The binder covered a largely nonpolar surface of an SRPBCC family protein from Micromonosporaceae, spanning several strands, their connecting loops and a neighbouring helix.

Target: MLSSDSFSYTVQARCARAEAVALLSDLTRQGELHPLIVRVRQLPPRPGALASYAITDRLALGPLHFPVTYQADVLVANEDEVVTVARQQPATTVRNHTRLRDEPGGVVRIDVEITLSAPAPLFGYAFRQARAAHLGLASRLGATLEGHAD

Starting design, a 76-residue minibinder: DDDDDSDADSEVMTLEAYDDDDDKVVRIEIDFSNYGEDDLDDIRDDLKSKFEDSGFEPSDEAVGALFHLLFNIASQ

Predicted complex (target, then binder):
Amino acid sequence: MLSSDSFSYTVQARCARAEAVALLSDLTRQGELHPLIVRVRQLPPRPGALASYAITDRLALGPLHFPVTYQADVLVANEDEVVTVARQQPATTVRNHTRLRDEPGGVVRIDVEITLSAPAPLFGYAFRQARAAHLGLASRLGATLEGHAD
Amino acid sequence: DDDDDSDADSEVMTLEAYDDDDDKVVRIEIDFSNYGEDDLDDIRDDLKSKFEDSGFEPSDEAVGALFHLLFNIASQ
């Protein structure tokens, strides 16, 4: 049995809107935002996708390392929005719907809606982890767009 | 035609660990179809037990990190 719910957040950054779209829609750049990613491989696009990727994260625990690979699709990418869907065992999907608009002073407002679907026993924990991870990601995204990631 | 670990609809999660020589030294499977909504602690205990059966004695922090790995996609 799967459960599903959504949460939203906003990022504002002084940057070109096209640069924000480029970062968000090119998943080979995900390592700029996600420290566990060790490899992103572009795949032939799945039906309905503009681009498809296999992403490998790696967790090191003492002498051991644990790689996990999941798949992600970019479904929409234009000046107004980016939509991605990532899928991983066990039966877990994350839909990221990001909308962008210009604000005064060369600022871009980025509104992110995350929809998580996961098996019911995992959902409450996974949803809390997703919200916490995206709060940290929101800060990193803003800094990266403004050239602060170094 | 379905030996691909990318079967995201499976309620089974496989965790594999490799040593510094990239040799596979641990393989753990958890079938989440066996659990209900209130069974999170049982899932965590199952993960710990299976890790211990592979010859490792993980700290509580290590078990927590492995449990978080099940949800690494959540940051996407």

All structures and binding effects here were computed, not measured. Substituted residues belong to the binder and the residues they touch to the target, unless stated otherwise.

The first candidate changed Asp7 to Thr, Glu11 to Phe, Tyr35 to Val and Ala62 to Met. Asp7 had grazed Gln89 and Glu11 had grazed Met1, Pro90 and Ala91, while Tyr35 lay against Pro121 and Ala62 against Leu61. Predicted binding was about unchanged. Phe11 packed on Ala91 and Pro119, but Met62 hardly touched Leu61, so gains and losses may have cancelled.

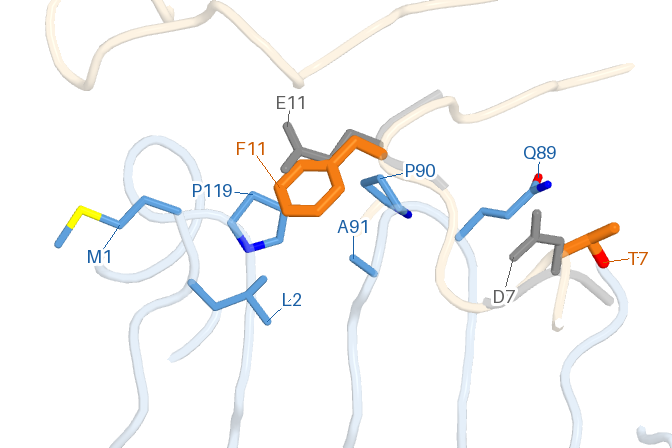
Glu11 to Phe and Asp7 to Thr near target Gln89, Ala91 and Pro119, with old side chains gray, new ones orange and target residues blue. Dashes in these pictures mark polar contacts in a single prediction; some don't hold up in repeat predictions, and the text doesn't count them.

Next came Leu40 to Ile, Phe56 to Tyr, Leu66 to Phe and Gln76 to Arg. The first three had rested on target Tyr125, Leu64 and the Leu61/Phe66 pair, respectively; Gln76 had hydrogen-bonded to Tyr70 and Asn96. The modelled interaction held level. Arg76 kept those bonds and reached His34 and Ile37, perhaps offset by Ile40's looser packing.

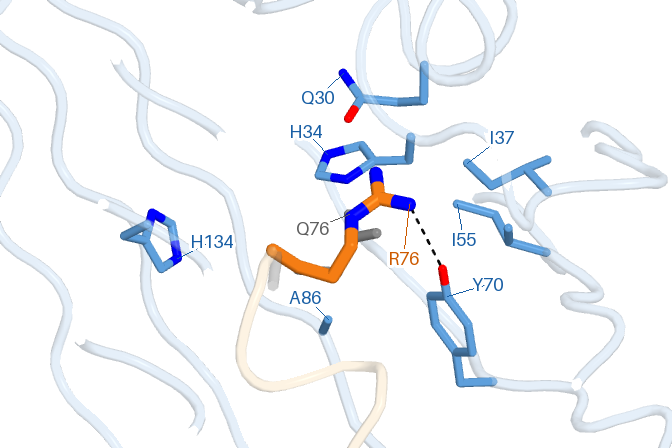
Gln76 to Arg near target His34, Ile37 and Tyr70.

Leu66 to Phe and Gln76 to Arg were tried again, now with Ala8 to Phe and Gly36 to Glu. Ala8 had sat against Arg87 and Gln88, and Gly36 had brushed Pro121. This candidate was predicted to bind more tightly and became the running best. Phe8 extended to Tyr70 and Gln71, while binder Phe66 had no steady contact. Since the repeated pair had brought no gain before, the larger surface of Phe8 was a plausible, though unisolated, cause.

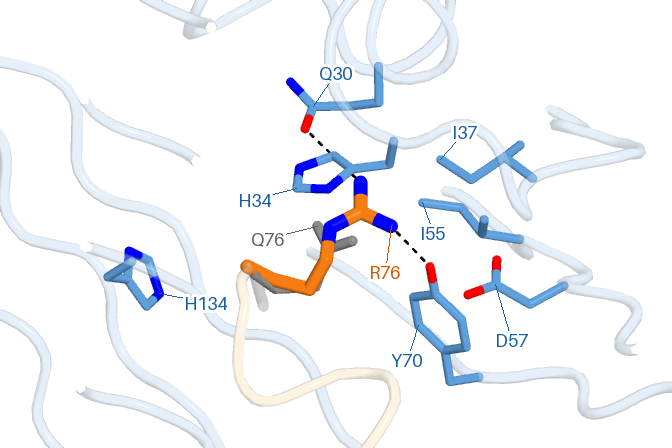
Gln76 to Arg near target His34, Asp57 and Tyr70.

Val12 to Gln, Met13 to Thr and Ile43 to Gly followed. Met13 had packed on Gln89 and Pro90, which Val12 skimmed; Ile43 had lightly touched Pro121 and Leu122. The modelled interaction became far weaker, with no reliable bound arrangement to inspect. Stripping nonpolar side chains and putting flexible glycine in a helix may have disturbed the binder's fold.

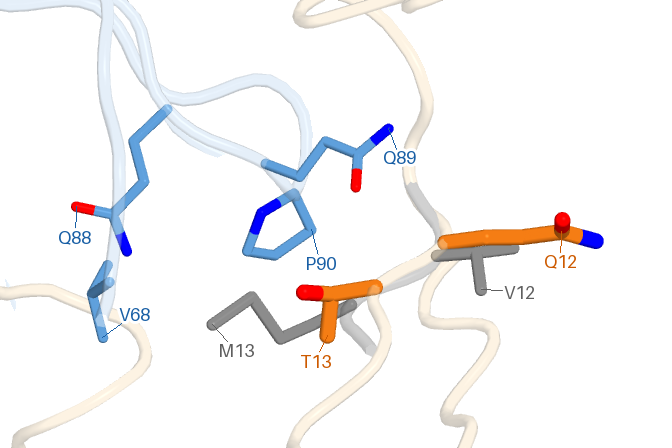
Met13 to Thr and Val12 to Gln near target Gln89 and Pro90.

Another candidate combined Asp9 to Asn, Leu40 to Tyr and Leu69 to Lys. Asp9 had formed a salt bridge with Arg87, Leu40 had touched Tyr125, and Leu69 had packed on target Leu59, Phe66 and Val68. Predicted binding stayed similar. Tyr40 retained its partner, but the salt bridge and most of position 69's packing disappeared; new contacts elsewhere with Leu59 and Leu61 perhaps compensated.

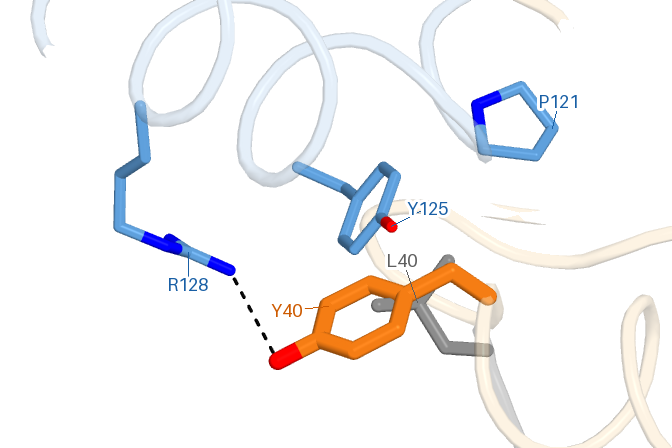
Leu40 to Tyr near target Pro121, Tyr125 and Arg128.

Ala17 to Val, Ala65 to Tyr and Phe67 to Trp enlarged residues lying on target Leu64 and Phe66, on Leu59, and on Tyr125, respectively. The modelled interaction scarcely moved. Tyr65 spread to Leu61 and Trp67 to Leu122, showing that extra contacts need not bring a predicted gain.

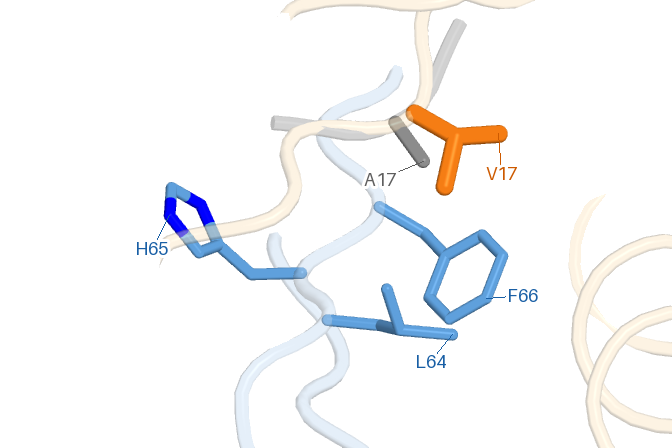
Ala17 to Val beside target Leu64, His65 and Phe66.

Val12 to Phe, Phe32 to His and Asp38 to Asn came next. Phe32 had packed on Pro90 and Leu122, whereas the other two made only glancing contacts. The candidate was predicted to bind more weakly. His32 exchanged Leu122 for Pro119, and its polar ring probably suited this greasy patch less well.

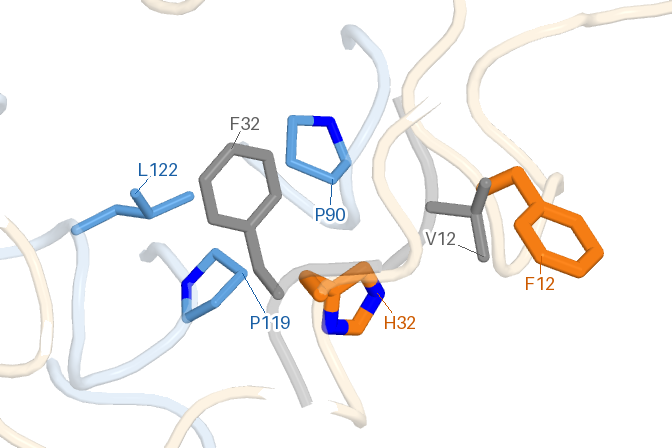
Phe32 to His and Val12 to Phe near target Pro90, Pro119 and Leu122.

Phe32 to His returned alongside Glu36 to Asp, Ala62 to Ser and Ser75 to Glu. Glu36 and Ala62 had grazed Pro121 and Leu61, and the backbone of Ser75 had bonded to His134. Again the modelled interaction weakened. His32 lost Pro90 this time, and Glu75 traded the hydrogen bond for packing on Ala133. The shared histidine was the likeliest cause.

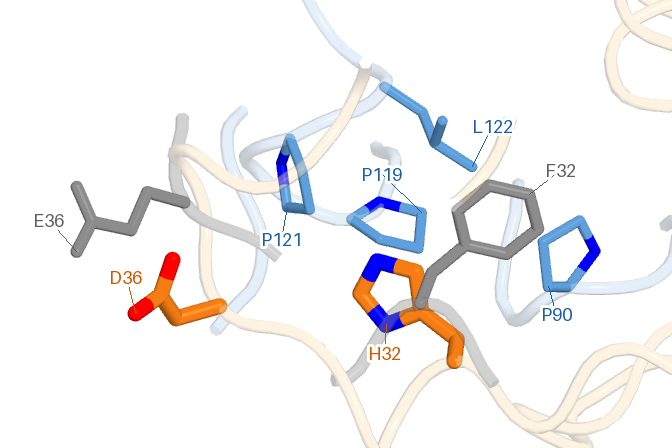
Phe32 to His and Glu36 to Asp near target Pro90, Pro121 and Leu122.

Met13 to Asn, Glu37 to Asp and Leu69 to Ala shortened residues touching Gln89 and Pro90, Ala120, and the Leu59 patch, respectively. Weaker binding was predicted. Asn13 and Asp37 kept their partners, but Ala69 barely reached the target. Lost nonpolar bulk at positions 13 and 69 may have been responsible.

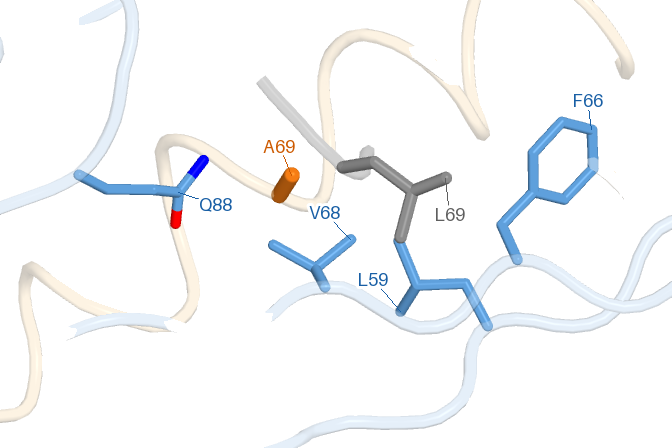
Leu69 to Ala near target Leu59, Phe66, Val68 and Gln88.

The following candidate carried Asp2 to Glu, Thr14 to Ile and Glu16 to Arg. Asp2 had no steady partner, Thr14's backbone had bonded to Gln89, and Glu16 had skimmed His65 through Pro67. Predicted binding was essentially the same. Ile14 lost the bond and Arg16 stayed peripheral, suggesting that these side chains mattered little.

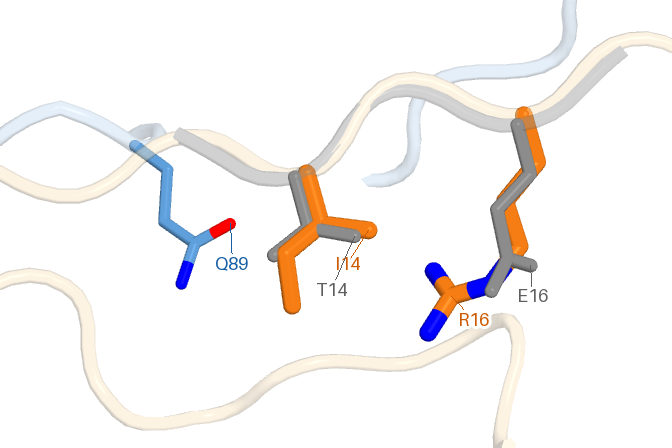
Glu16 to Arg and Thr14 to Ile, with target Gln89.

Asp7 to Glu, Tyr18 to Trp, Asp22 to Gly and Phe71 to Glu were then combined. Asp7 had bonded to Gln89, Tyr18 and Asp22 to His65, and Phe71 had packed on Leu122, Tyr125 and Ala126. The modelled interaction was comparable. Gly22 lost its contact, but Trp18 preserved the backbone pairing with His65 and Glu71 hydrogen-bonded to Tyr125, possibly making up for lost packing.

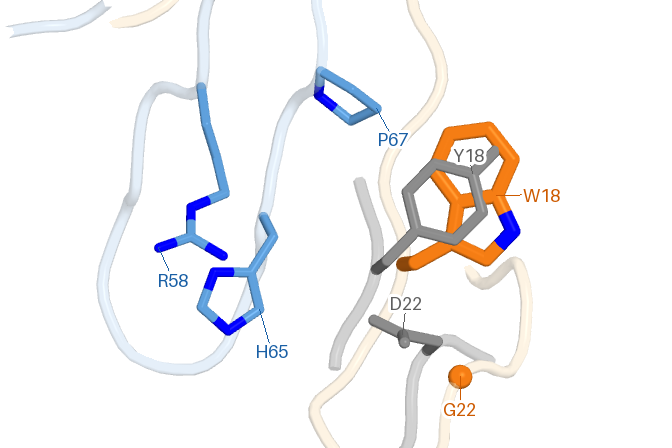
Tyr18 to Trp and Asp22 to Gly near target Arg58, His65 and Pro67.

Glu11 to Met, Phe32 to Lys and Leu40 to Ile altered residues that had bonded to Met1's backbone, covered Pro90 and Leu122, and touched Tyr125, respectively. This candidate was predicted to bind more weakly. Met11 moved to Pro119 and Ile40 kept Tyr125, while Lys32 lost Leu122, again suggesting that polarity was unwelcome there.

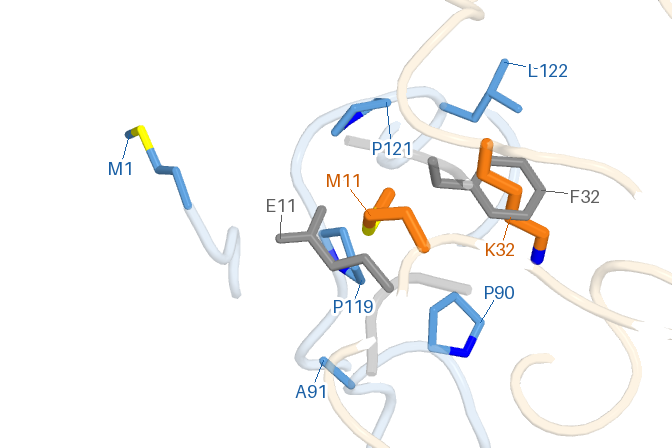
Phe32 to Lys and Glu11 to Met near target Met1, Pro90, Pro119 and Leu122.

Ser6 to Ile, Asp9 to Asn and Ala17 to Gly followed. Ser6 had lacked a steady partner, Asp9 had paired with Arg87, and Ala17 had rested on target Leu64 and Phe66. The modelled interaction became much stronger, giving a new running best. Ile6 packed on Thr69 and Gln89, while Asn9 and Gly17 only brushed the target. Anchoring a loose loop with a nonpolar side chain was a likely explanation, although glycine might also have let the strand settle differently.

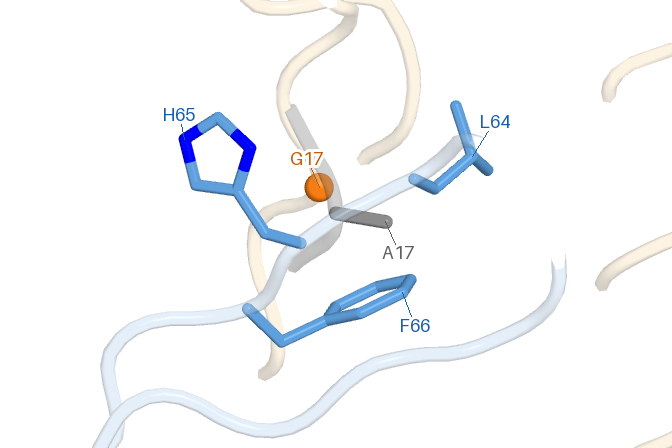
Ala17 to Gly beside target Leu64, His65 and Phe66.

The next candidate took Phe8 to Tyr, Tyr35 to Leu, Phe67 to Val and Arg76 to Phe. The aromatics had touched the Tyr70 patch, Pro121, and Leu122 with Tyr125, respectively; Arg76 had bonded to His34 and Tyr70 and formed a salt bridge with Asp57. Predicted binding weakened. Tyr8 and Leu35 kept their packing, but Val67 lost Leu122. Phe76 found Leu27, Ile55 and Ala72, which apparently could not replace arginine's polar bonds.

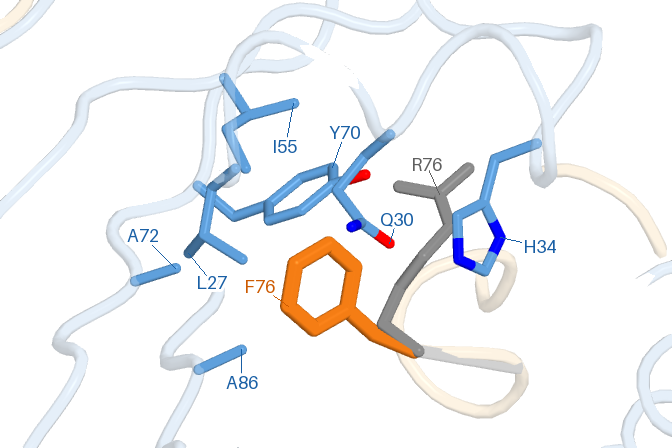
Arg76 to Phe near target Leu27, His34, Ile55 and Tyr70.

Asp3 to Val was tried with Glu37 to Asp and Leu40 to Ile. Asp3 had formed a salt bridge with Arg39, Glu37 had grazed Ala120 and Pro121, and Leu40 had lain on Tyr125. Tighter binding was predicted, and this became the running best. Val3 packed on Leu43 and Ala54 as binder Asp1 took over the salt bridge; Asp37 settled on Ala120 and Ile40 added Leu122. Those two substitutions had each appeared in weaker-ranked candidates, so Val3 plausibly contributed most.

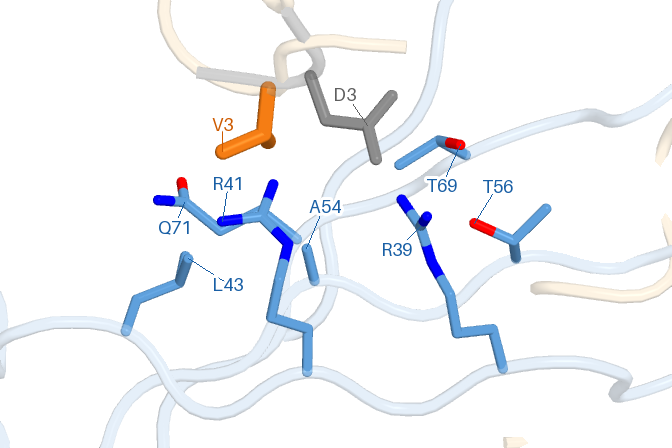
Asp3 to Val near target Arg39, Leu43 and Ala54.

Then came Phe32 to Met, Leu47 to Phe and Leu69 to Asn. Phe32 had covered Pro90 and Leu122, Leu47 had no steady contact, and Leu69 had touched Leu59. The modelled interaction stayed about even. Phe47 reached Leu61 and Asn69 kept Leu59. Met32 held both partners and added Pro119, suggesting that a nonpolar chain could stand in for the ring.

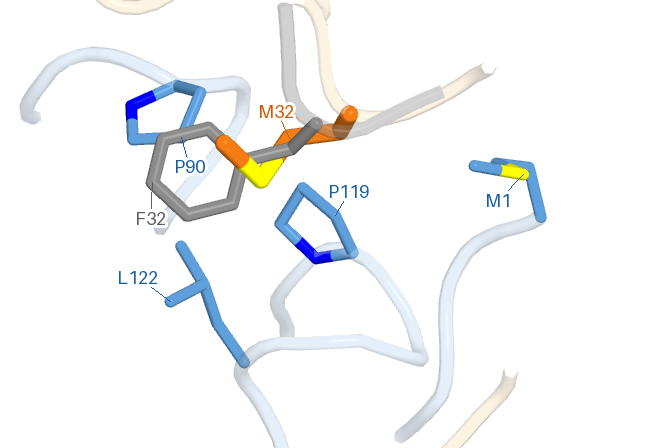
Phe32 to Met near target Pro90, Pro119 and Leu122.

Met13 to Leu, Glu36 to Gly, Phe71 to Met and Ile73 to Gly were made together. Met13 had packed on Gln89 and Pro90, Glu36 had grazed Pro121, Phe71 had touched Leu122, and Ile73 had nestled against Tyr70 and Ala86 through Gln88. Predicted binding hardly changed. Leu13 and Met71 preserved their packing, but Gly73 lost nearly all contact, a tolerance the contacts did not explain.

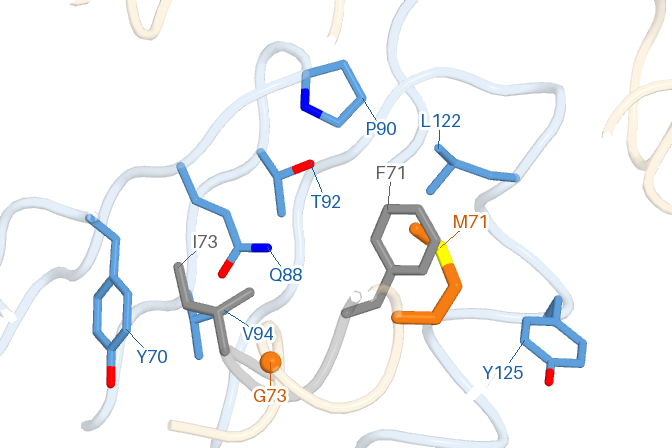
Ile73 to Gly and Phe71 to Met near target Tyr70, Gln88, Leu122 and Tyr125.

Met13 to Leu and Phe32 to Met, both beside Pro90, were revisited with Leu70 to Phe. Leu70 had packed on Leu59, its backbone bonding to Gln88. The modelled interaction grew weaker. Phe70 added Val68 and Pro90, while Leu13 lost Gln89. As the other two substitutions had been tolerated separately, the bulky ring may have crowded this spot.

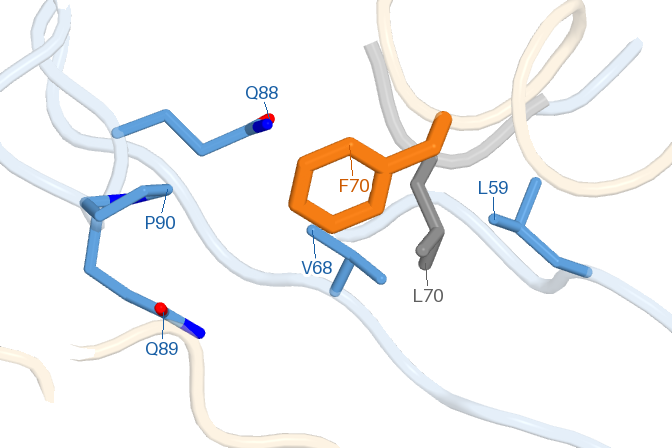
Leu70 to Phe near target Leu59, Val68, Gln88 and Pro90.

Phe8 to Leu, Tyr18 to Ser and Asp37 to Leu changed residues lying on the Tyr70 patch, on His65 and Pro67, and on Ala120, respectively. The candidate was predicted to bind more weakly. Leu37 kept its partner, but Leu8 no longer reached Tyr70 or Gln71 and Ser18 retained only its backbone pairing. Losing both aromatic surfaces was the probable cause.

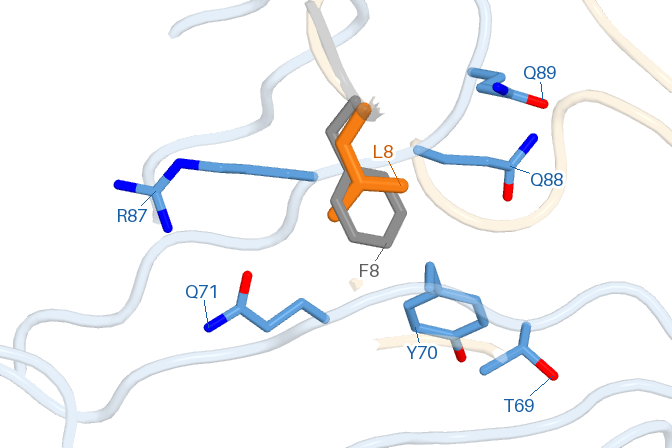
Phe8 to Leu near target Tyr70, Gln71, Arg87 and Gln88.

The overall best was the candidate that introduced Val3, predicted to bind far more tightly than the start, with a confidently modelled interface. It also carried Ile6, Phe8, Asn9, Gly17, Glu36, Asp37, Ile40, Phe66 and Arg76.

Final design: DDVDDIDFNSEVMTLEGYDDDDDKVVRIEIDFSNYEDDDIDDIRDDLKSKFEDSGFEPSDEAVGAFFHLLFNIASR

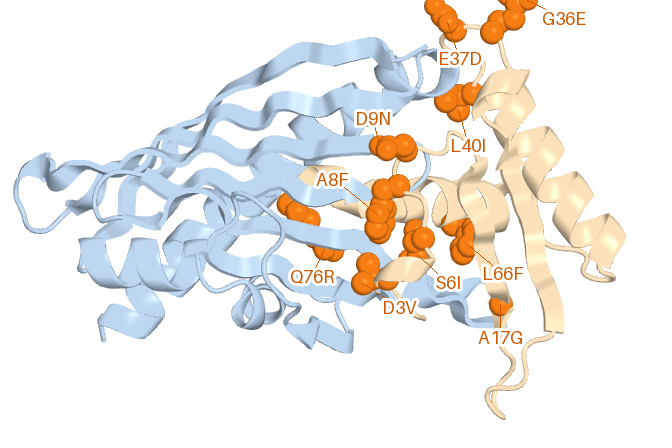
The final complex, with the target pale blue, the binder pale orange and side chains that differ from the start as orange spheres.

The predictions favored nonpolar anchors along the binder's acidic N-terminal loop: Val3 on target Leu43 and Ala54, Ile6 on Thr69 and Gln89, and an aromatic at position 8 reaching Tyr70 and Gln71. They also favored nonpolar side chains at binder positions 13 and 32 around target Pro90, an aromatic at 18 over Pro67, and Arg76 among His34, Asp57 and Tyr70. Binder positions 69, 71 and 73 were more forgiving than their contacts suggested. The changes to avoid, each inferred from combined substitutions, were polar residues at 13 or 32, smaller side chains at 8 and 18, alanine at 69, phenylalanine at 70 or 76, and glycine at helical position 43.